Substitutions in a minibinder against the phosphokinase PhnN

The starting design was a 68-residue minibinder with this sequence: QRERREYRGYRYGYEGLSPEGRARMRILQRMINIAAEMALQSDDPEERERLMRMMAILTRMIREIAAQ

Its target was bacterial ribose 1,5-bisphosphate phosphokinase PhnN: MSHSESIPGTLFLIVGPSGSGKDSLLNGARVALADKSDVIFVRRVITRPASAGGENHRAVDEATFEKMRSDKAFALHWDAHDLRYGVPAEVRGDLAQGRKVVVNASRGILDTARASFPKVQVISVTVPQGILAQRLRARGRENEQQIQRRLERAQAFDLKGNDVVALDNGGSLDEAVARFVVLLGQ

This is the structural model for those sequences.
């Protein structure tokens, strides 16, 4: 019996509130694990225009996204904040080969993913409220009322389930990346 | 392999490194992978903590090289 042919890979869904540092954590792990051929960090398809310094997604317009969706090009897709997000269908091939697939995801698609894939692990990025508030204020993009709403949303971001592991990102990014790498190695 | 490049994430910062810088990067990446594997297999909490601290240092070194 082959070691890898009967064991599907794990779909890792990385979720966390705005301001949790999820993008930095994902980028750090991607760089640290770049030499591992069995860990795939997915480049998402998003209707947001390309932006410097942010996620390096594949930017498409709405018409292109809808055509891709109707052509069944996505293994997962969802809408959030007037944008559309897609995970390329090719990830199913990687999973079938026993590879680990890492997706920056919304908590809104967790149940869909659990129903569609045999092996799912949710990694919930968390930040203590005081530290999140400090980070949001330091960015200078929001007024105090907007910051309060983000803090309330983050507090409500309490995920439970047998497939959920919390990952604290309230301290050093390098320490959080190390923990993330270990979680992805499972 | 060619087909997988279109949906994978891409590398930031270290594609402009010298051949020596890229070689050093790969060594650090291998060290992180080994340390992670050791941490996953260890039953000793103190050993796991030491490995996690080592991995954090290696992660910082990678970030510093990638920022050059």
């Amino acid at each position: 019996m082959s070691h890898s042919e009967s064991i599907p890979g794990t779909l890792f869904l990385i979720v966390g509130p705005s301001g949790s540092g999820k993008d930095s954590l994902l980028n750090g792990a991607r760089v640290a694990l770049a030499d591992k051929s069995d860990v795939i960090f997915v480049r998402r398809v998003i209707t947001r225009p390309a932006s410097a310094g942010g996620e390096n997604h594949r930017a498409v317009d709405e018409a292109t996204f809808e055509k891709m969706r109707s052509d069944k090009a996505f293994a997962l897709h969802w809408d959030a904040h007037d944008l559309r997000y897609g995970v390329p269908a090719e990830v199913r091939g990687d999973l079938a080969q026993g590879r680990k697939v890492v997706v920056n995801a919304s908590r809104g698609i967790l149940d869909t993913a659990r129903a569609s894939f045999p092996k799912v692990q949710v990694i919930s990025v968390t930040v203590p409220q005081g530290i999140l508030a400090q980070r949001l204020r330091a960015r200078g993009r929001e007024n105090e009322q907007q910051i309060q709403r983000r803090l309330e949303r983050a507090q409500a971001f309490d995920l439970k389930g047998n497939d959920v592991v919390a990952l604290d990102n309230g301290g050093s990014l390098d320490e959080a990346v190390a923990r993330f790498v270990v979680l992805l190695g499972q | 392999q060619r087909e997988r490049r279109e949906y994978r994430g891409y590398r930031y910062g270290y594609e402009g490194l010298s051949p020596e810088g890229r070689a050093r990067m790969r060594i650090l990446q291998r060290m992180i992978n080994i340390a992670a594997e050791m941490a996953l297999q260890s039953d000793d909490p103190e050993e796991r903590e030491r490995l996690m601290r080592m991995m954090a240092i290696l992660t910082r070194m990678i970030r510093e090289i990638a920022a050059q």

All structures and binding outcomes described here came from prediction, and none was measured.

The binder sat on PhnN through an N-terminal loop and two helices. In the loop, Tyr7 and Gly9 formed backbone hydrogen bonds with target Arg43 and Phe41, respectively. The first helix touched target Val31, Ala32 and Lys36, and reached the target's C-terminus through Leu40. The second lay along the target helix carrying Asp174, Val177, Ala178 and Val182. Each mutant was made from, and compared with, the best design so far, called the incumbent.

1. The substitution p.Ile32Leu changed a first-helix residue that only grazed target Ala32 and Val181. Where it was made, the binder's predicted affinity fell sharply. Leu32 and binder Ile62 both settled against target Ala32, but binder Ala56 and Arg60 lost their packing and salt bridge, respectively, with target Asp174. Moving the side chain's branch point may have disturbed the seating of the second helix.

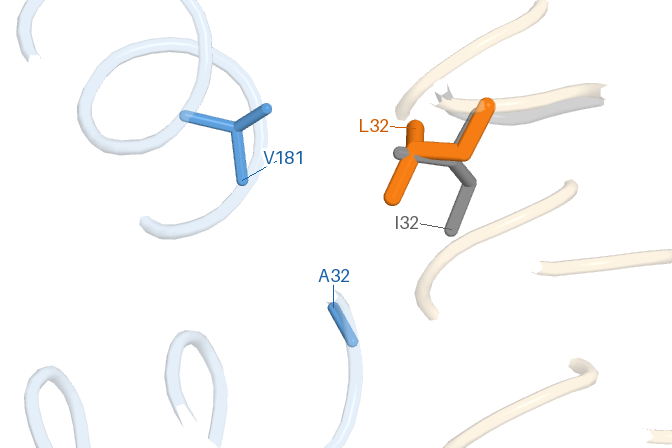
The site of p.Ile32Leu with target Ala32 and Val181, showing the old side chain in gray, the new in orange and target residues in blue. Each close-up shows one of several predicted models, with close polar atoms joined by dashes; the text goes by what most predictions agree on, which may be fewer bonds.

2. In the second helix, p.Ala56Arg replaced a methyl group resting on target Asp174 and Glu175. When it was introduced, modelled binding weakened greatly. The mutant could not be placed reliably on the target, so its contacts were unknown. Arginine might seem suited to acidic neighbours, but perhaps its long side chain did not fit.

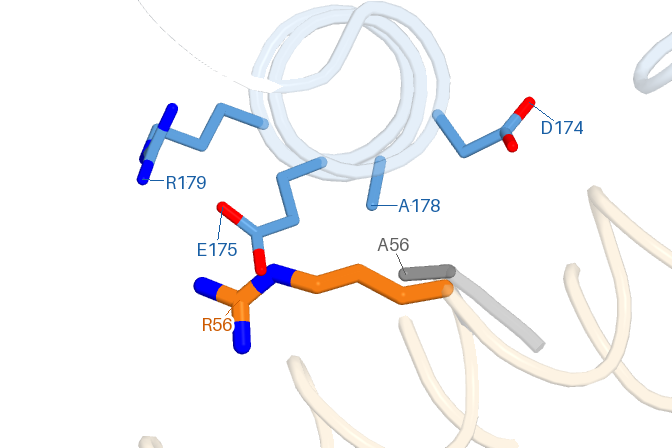
The p.Ala56Arg mutant laid onto the incumbent's pose, with target Asp174, Glu175, Ala178 and Arg179.

3. The substitution p.Arg63His altered a second-helix residue that formed a salt bridge with target Asp174. The binder bearing it was predicted to underperform the incumbent by a wide margin. No dependable binding geometry emerged. Histidine is shorter and mostly neutral, so it probably could not replace the charge pair.

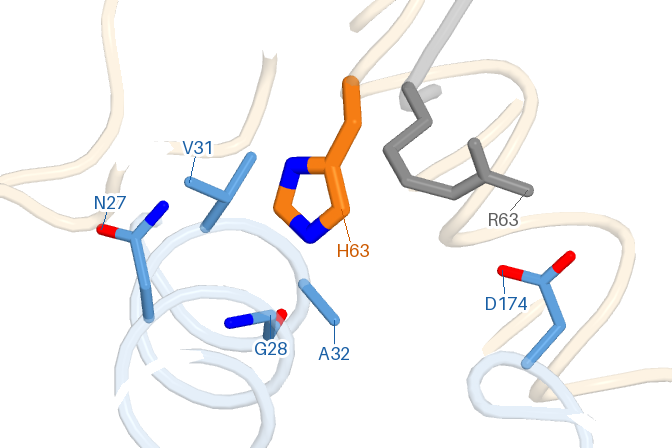
The p.Arg63His mutant laid onto the incumbent's pose, near target Val31, Ala32 and Asp174.

4. In the loop, p.Gly9Asn added a side chain where glycine had made a backbone hydrogen bond to target Phe41. Computed affinity afterwards stood above the incumbent's, and the substitution was carried forward. Asn9 kept that bond, lay against target Arg30, Phe41, Arg43 and Asn56, and hydrogen-bonded to Asn56. A small amide apparently made use of a largely polar patch that glycine had left unfilled.

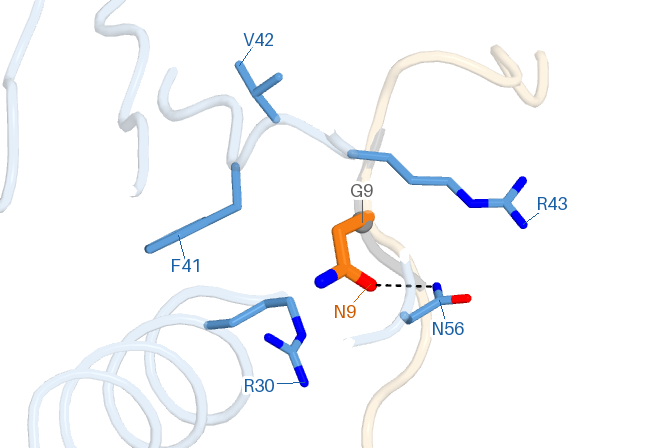
The site of p.Gly9Asn with target Arg30, Phe41, Val42, Arg43 and Asn56.

5. The substitution p.Ala56Ile enlarged the alanine that lay against target Asp174 and Glu175. Predicted affinity for this mutant went up, making it the incumbent. Ile56 touched the same pair, while binder Met25 and Ile62 gained contacts with target Val31 and Ala32, respectively. Taken with the arginine result, this suggested that the site favored compact nonpolar bulk over a long, charged chain.

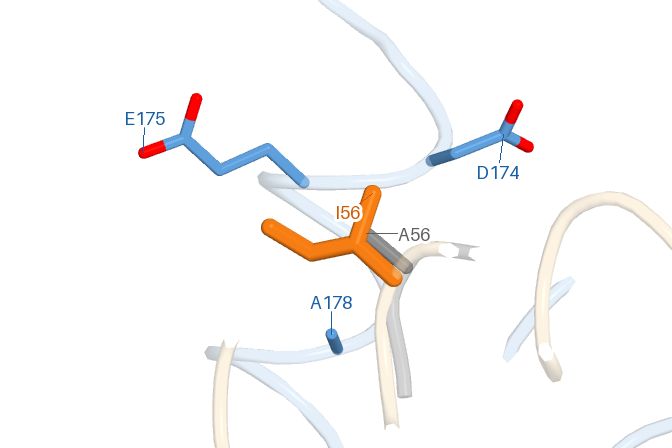
The site of p.Ala56Ile with target Asp174, Glu175 and Ala178.

6. The substitution p.Tyr10Gly removed a loop side chain that had no consistent target contact in the incumbent. Where it was made, expected affinity was roughly preserved, and the incumbent stayed. The backbones of Gly10 and binder Tyr12 bonded to target Arg30, while binder Arg11 lost its bond there. The loop seemed to have traded contacts of similar value.

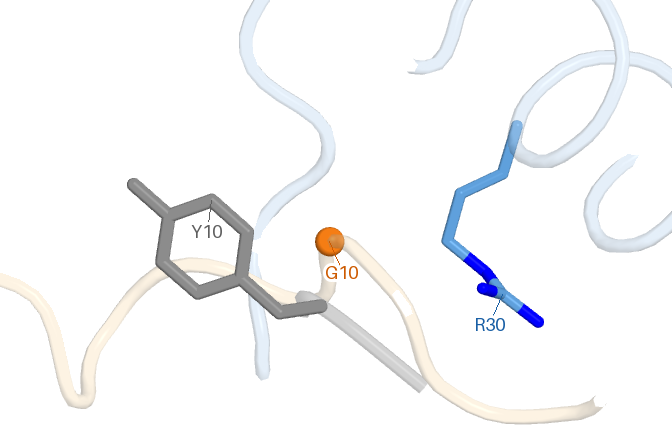
The site of p.Tyr10Gly with target Arg30.

7. The mutant p.Asn9Phe/p.Arg63His changed both the asparagine bonded to target Phe41 and Asn56 and the arginine paired with target Asp174. With the two introduced, binding was predicted to weaken severely. The pose shifted, and His63 found no steady partner. Phe9 kept the backbone bond and added packing on target Val42, but lacked the hydrogen bond to Asn56. Histidine was the likelier cause, having done badly alone, although the effect of phenylalanine was not isolated.

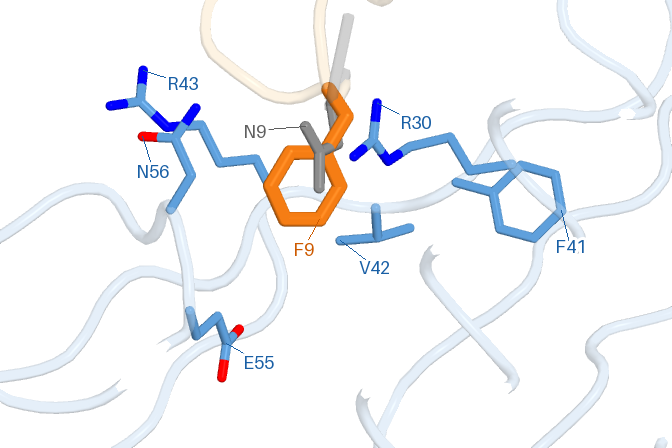
The site of p.Asn9Phe with target Arg30, Phe41, Val42, Arg43, Glu55 and Asn56.

8. The mutant p.Ala36Val/p.Ile62Leu altered a first-helix alanine that brushed target Val181 and Val182, and a second-helix isoleucine lying on target Val31 and Ala32. In the predictions it performed much like the incumbent, and it was not kept. Val36 remained at the fringe of the interface, and Leu62 retained both partners. Binder Arg30 gained a salt bridge to target Asp35, possibly offset by packing lost along the first helix.

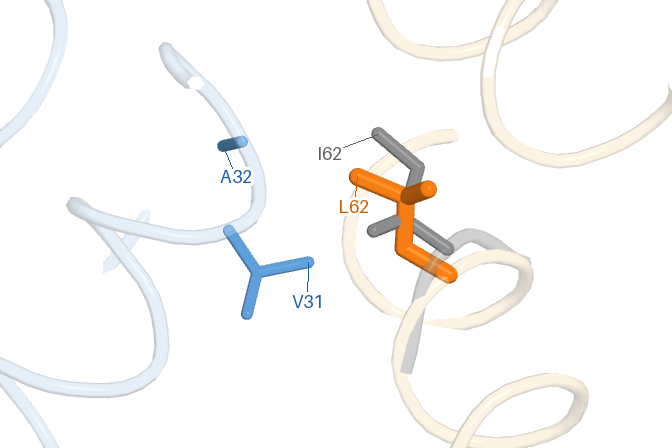
The site of p.Ile62Leu with target Val31 and Ala32.

9. The mutant p.Ala39Tyr/p.Thr59Val changed a first-helix alanine without a regular target partner and a second-helix threonine touching target Asp174 and Val177. Modelled affinity afterwards stood above the incumbent's, and both substitutions were carried forward. Tyr39 reached target Val182, and Val59 added target Ala178 to the threonine's contacts. Binder Arg63 also met target Leu173 and binder Arg30 paired with target Asp35, though binder Met55 lost some packing. Better coverage of the target helix's nonpolar face was a plausible reason, but neither substitution could be credited alone.

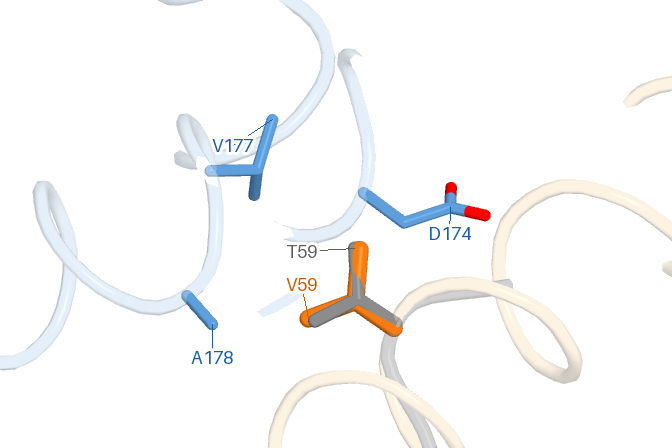
The site of p.Thr59Val with target Asp174, Val177 and Ala178.

10. The mutant p.Tyr7Asp/p.Asn9Glu put two acids in the loop. Tyr7 had bonded to target Arg43 and Asp94 and rested on Pro88 and Glu90, while Asn9 had bonded to target Phe41 and Asn56. Predicted affinity stayed about the same, and neither substitution was adopted. Asp7 scarcely reached the target and Glu9 lay against target Ile40, but binder Arg8 took over the contacts with Arg43, Pro88 and Glu90. The loop appeared to compensate by sliding along one residue.

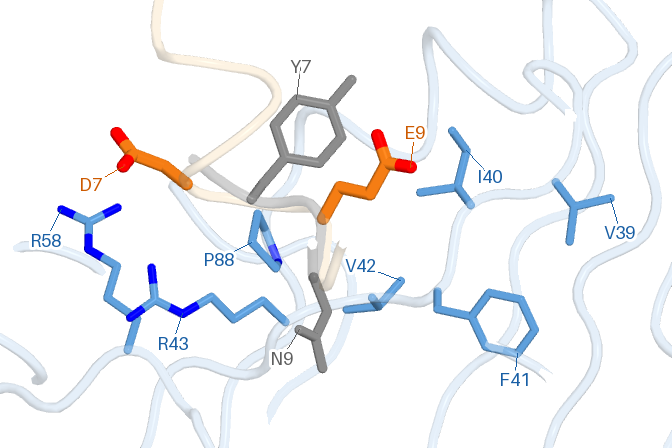
The sites of p.Tyr7Asp/p.Asn9Glu with target Ile40, Phe41, Arg43, Arg58 and Pro88.

11. The substitution p.Arg60Asn shortened a second-helix residue that, in the incumbent, leaned on target Asp174 without a salt bridge. Where it was made, computed affinity dropped. Asn60 still touched Asp174 and even hydrogen-bonded to it, but binder Asn9 and Tyr12 lost packing on target Arg43 and Arg30, respectively. A neutral hydrogen bond may have been worth less than positive charge beside the acid.

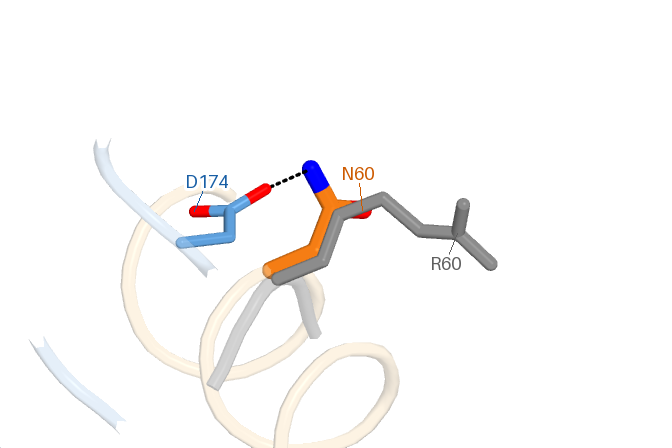
The site of p.Arg60Asn with target Asp174.

12. The mutant p.Arg11Tyr/p.Met52Arg replaced a loop arginine contacting target Arg30 and Asn56, and a second-helix methionine lying on target Ala178 and Arg179. Once both were introduced, expected binding became far weaker. The binder took a different pose, with Tyr11 just brushing target Arg43 and Arg52 hydrogen-bonding to target Ser6 and the backbone of Ala96. A positive charge beside Arg179 may have disfavored the original pose, but the two effects could not be separated.

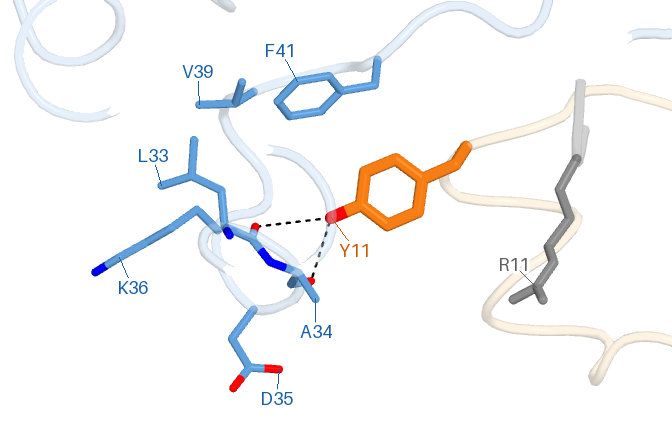
The site of p.Arg11Tyr, with the incumbent laid onto the mutant's pose, near target Leu33, Ala34, Asp35, Lys36 and Phe41.

13. The substitution p.Arg8Tyr replaced a loop arginine that touched target Ile40, paired with Asp94 and sat near the like-charged Arg99. The binder bearing it was predicted to perform about like the incumbent, which was retained. Tyr8 spread over target Ile40, Pro88, Glu90, Val91 and Asp94, and bonded to Arg43 and Asp94. Binder Tyr7 lost those same bonds, so one tyrosine probably just stood in for the other.

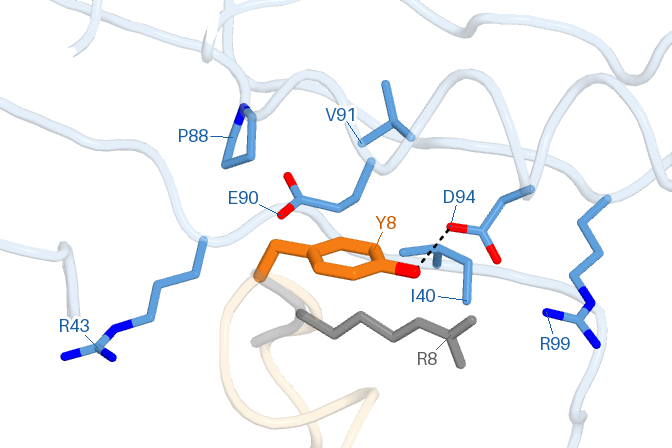
The site of p.Arg8Tyr with target Ile40, Arg43, Pro88, Glu90, Val91, Asp94 and Arg99.

14. In the first helix, p.Asn33Arg lengthened a residue resting against target Lys36. Predicted affinity afterwards stood about level with the incumbent's, and the substitution was set aside. Arg33 touched the same lysine. Both side chains are flexible and could presumably keep their charges apart.

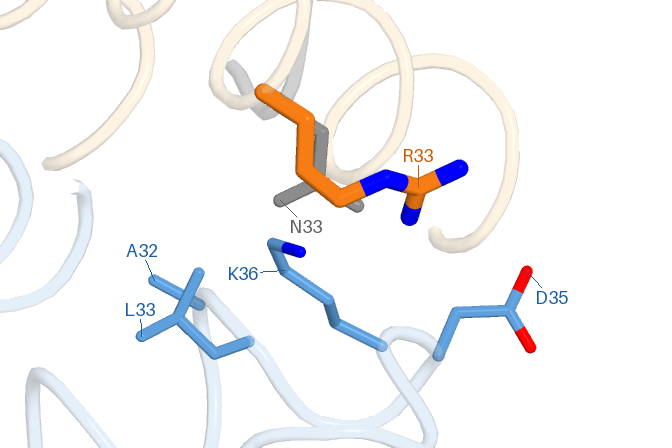
The site of p.Asn33Arg with target Ala32, Leu33, Asp35 and Lys36.

15. The mutant p.Glu6Asp/p.Arg63Gln changed a loop glutamate that skimmed target Arg43, and the arginine that lay on target Leu173 and paired with Asp174. Its predicted affinity went down steeply. The pose shifted, neither new residue held a target contact, and binder Asn9 lost its hold on target Phe41. Given the histidine result, the missing salt bridge was the likelier cause, though Asp6 may have contributed.

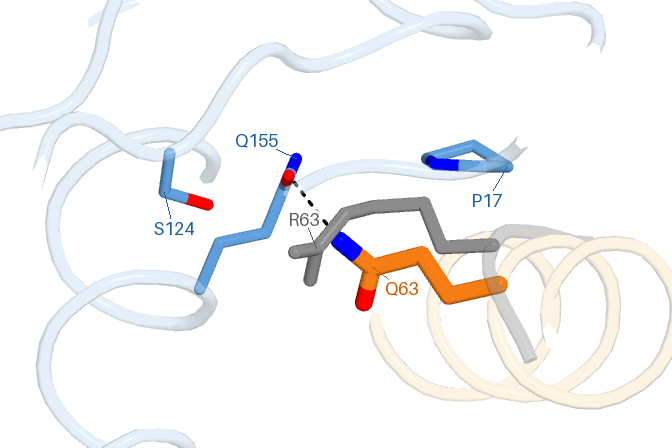
The site of p.Arg63Gln, with the incumbent laid onto the mutant's pose, near target Pro17, Ser124 and Gln155.

The best design overall was mutant 9, carrying p.Gly9Asn/p.Ala39Tyr/p.Ala56Ile/p.Thr59Val. Its predicted binding was far better than the starting design's, and its interface was modelled with confidence.

Its sequence was: QRERREYRNYRYGYEGLSPEGRARMRILQRMINIAAEMYLQSDDPEERERLMRMMIILVRMIREIAAQ

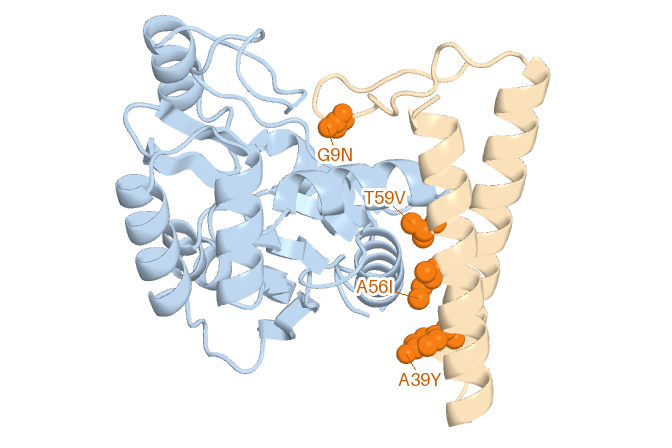
The whole final complex, with the target in pale blue, the binder in pale orange and side chains that differ from the start as orange spheres.

The predictions favored a binder with positive charge beside target Asp174: arginine at binder position 63 for the salt bridge and, less critically, at 60. Along the same target helix they favored compact nonpolar packing from Ile56, and Val59 together with aromatic Tyr39, a pair tested only jointly. In the loop they favored a small amide over glycine at position 9, with backbone bonds to target Phe41 and Arg43, although the loop could often exchange contacts with little net effect. They argued against shorter, neutral residues at binder positions 60 and 63, arginine at 56, leucine in place of Ile32, and the combination of Tyr11 with Arg52.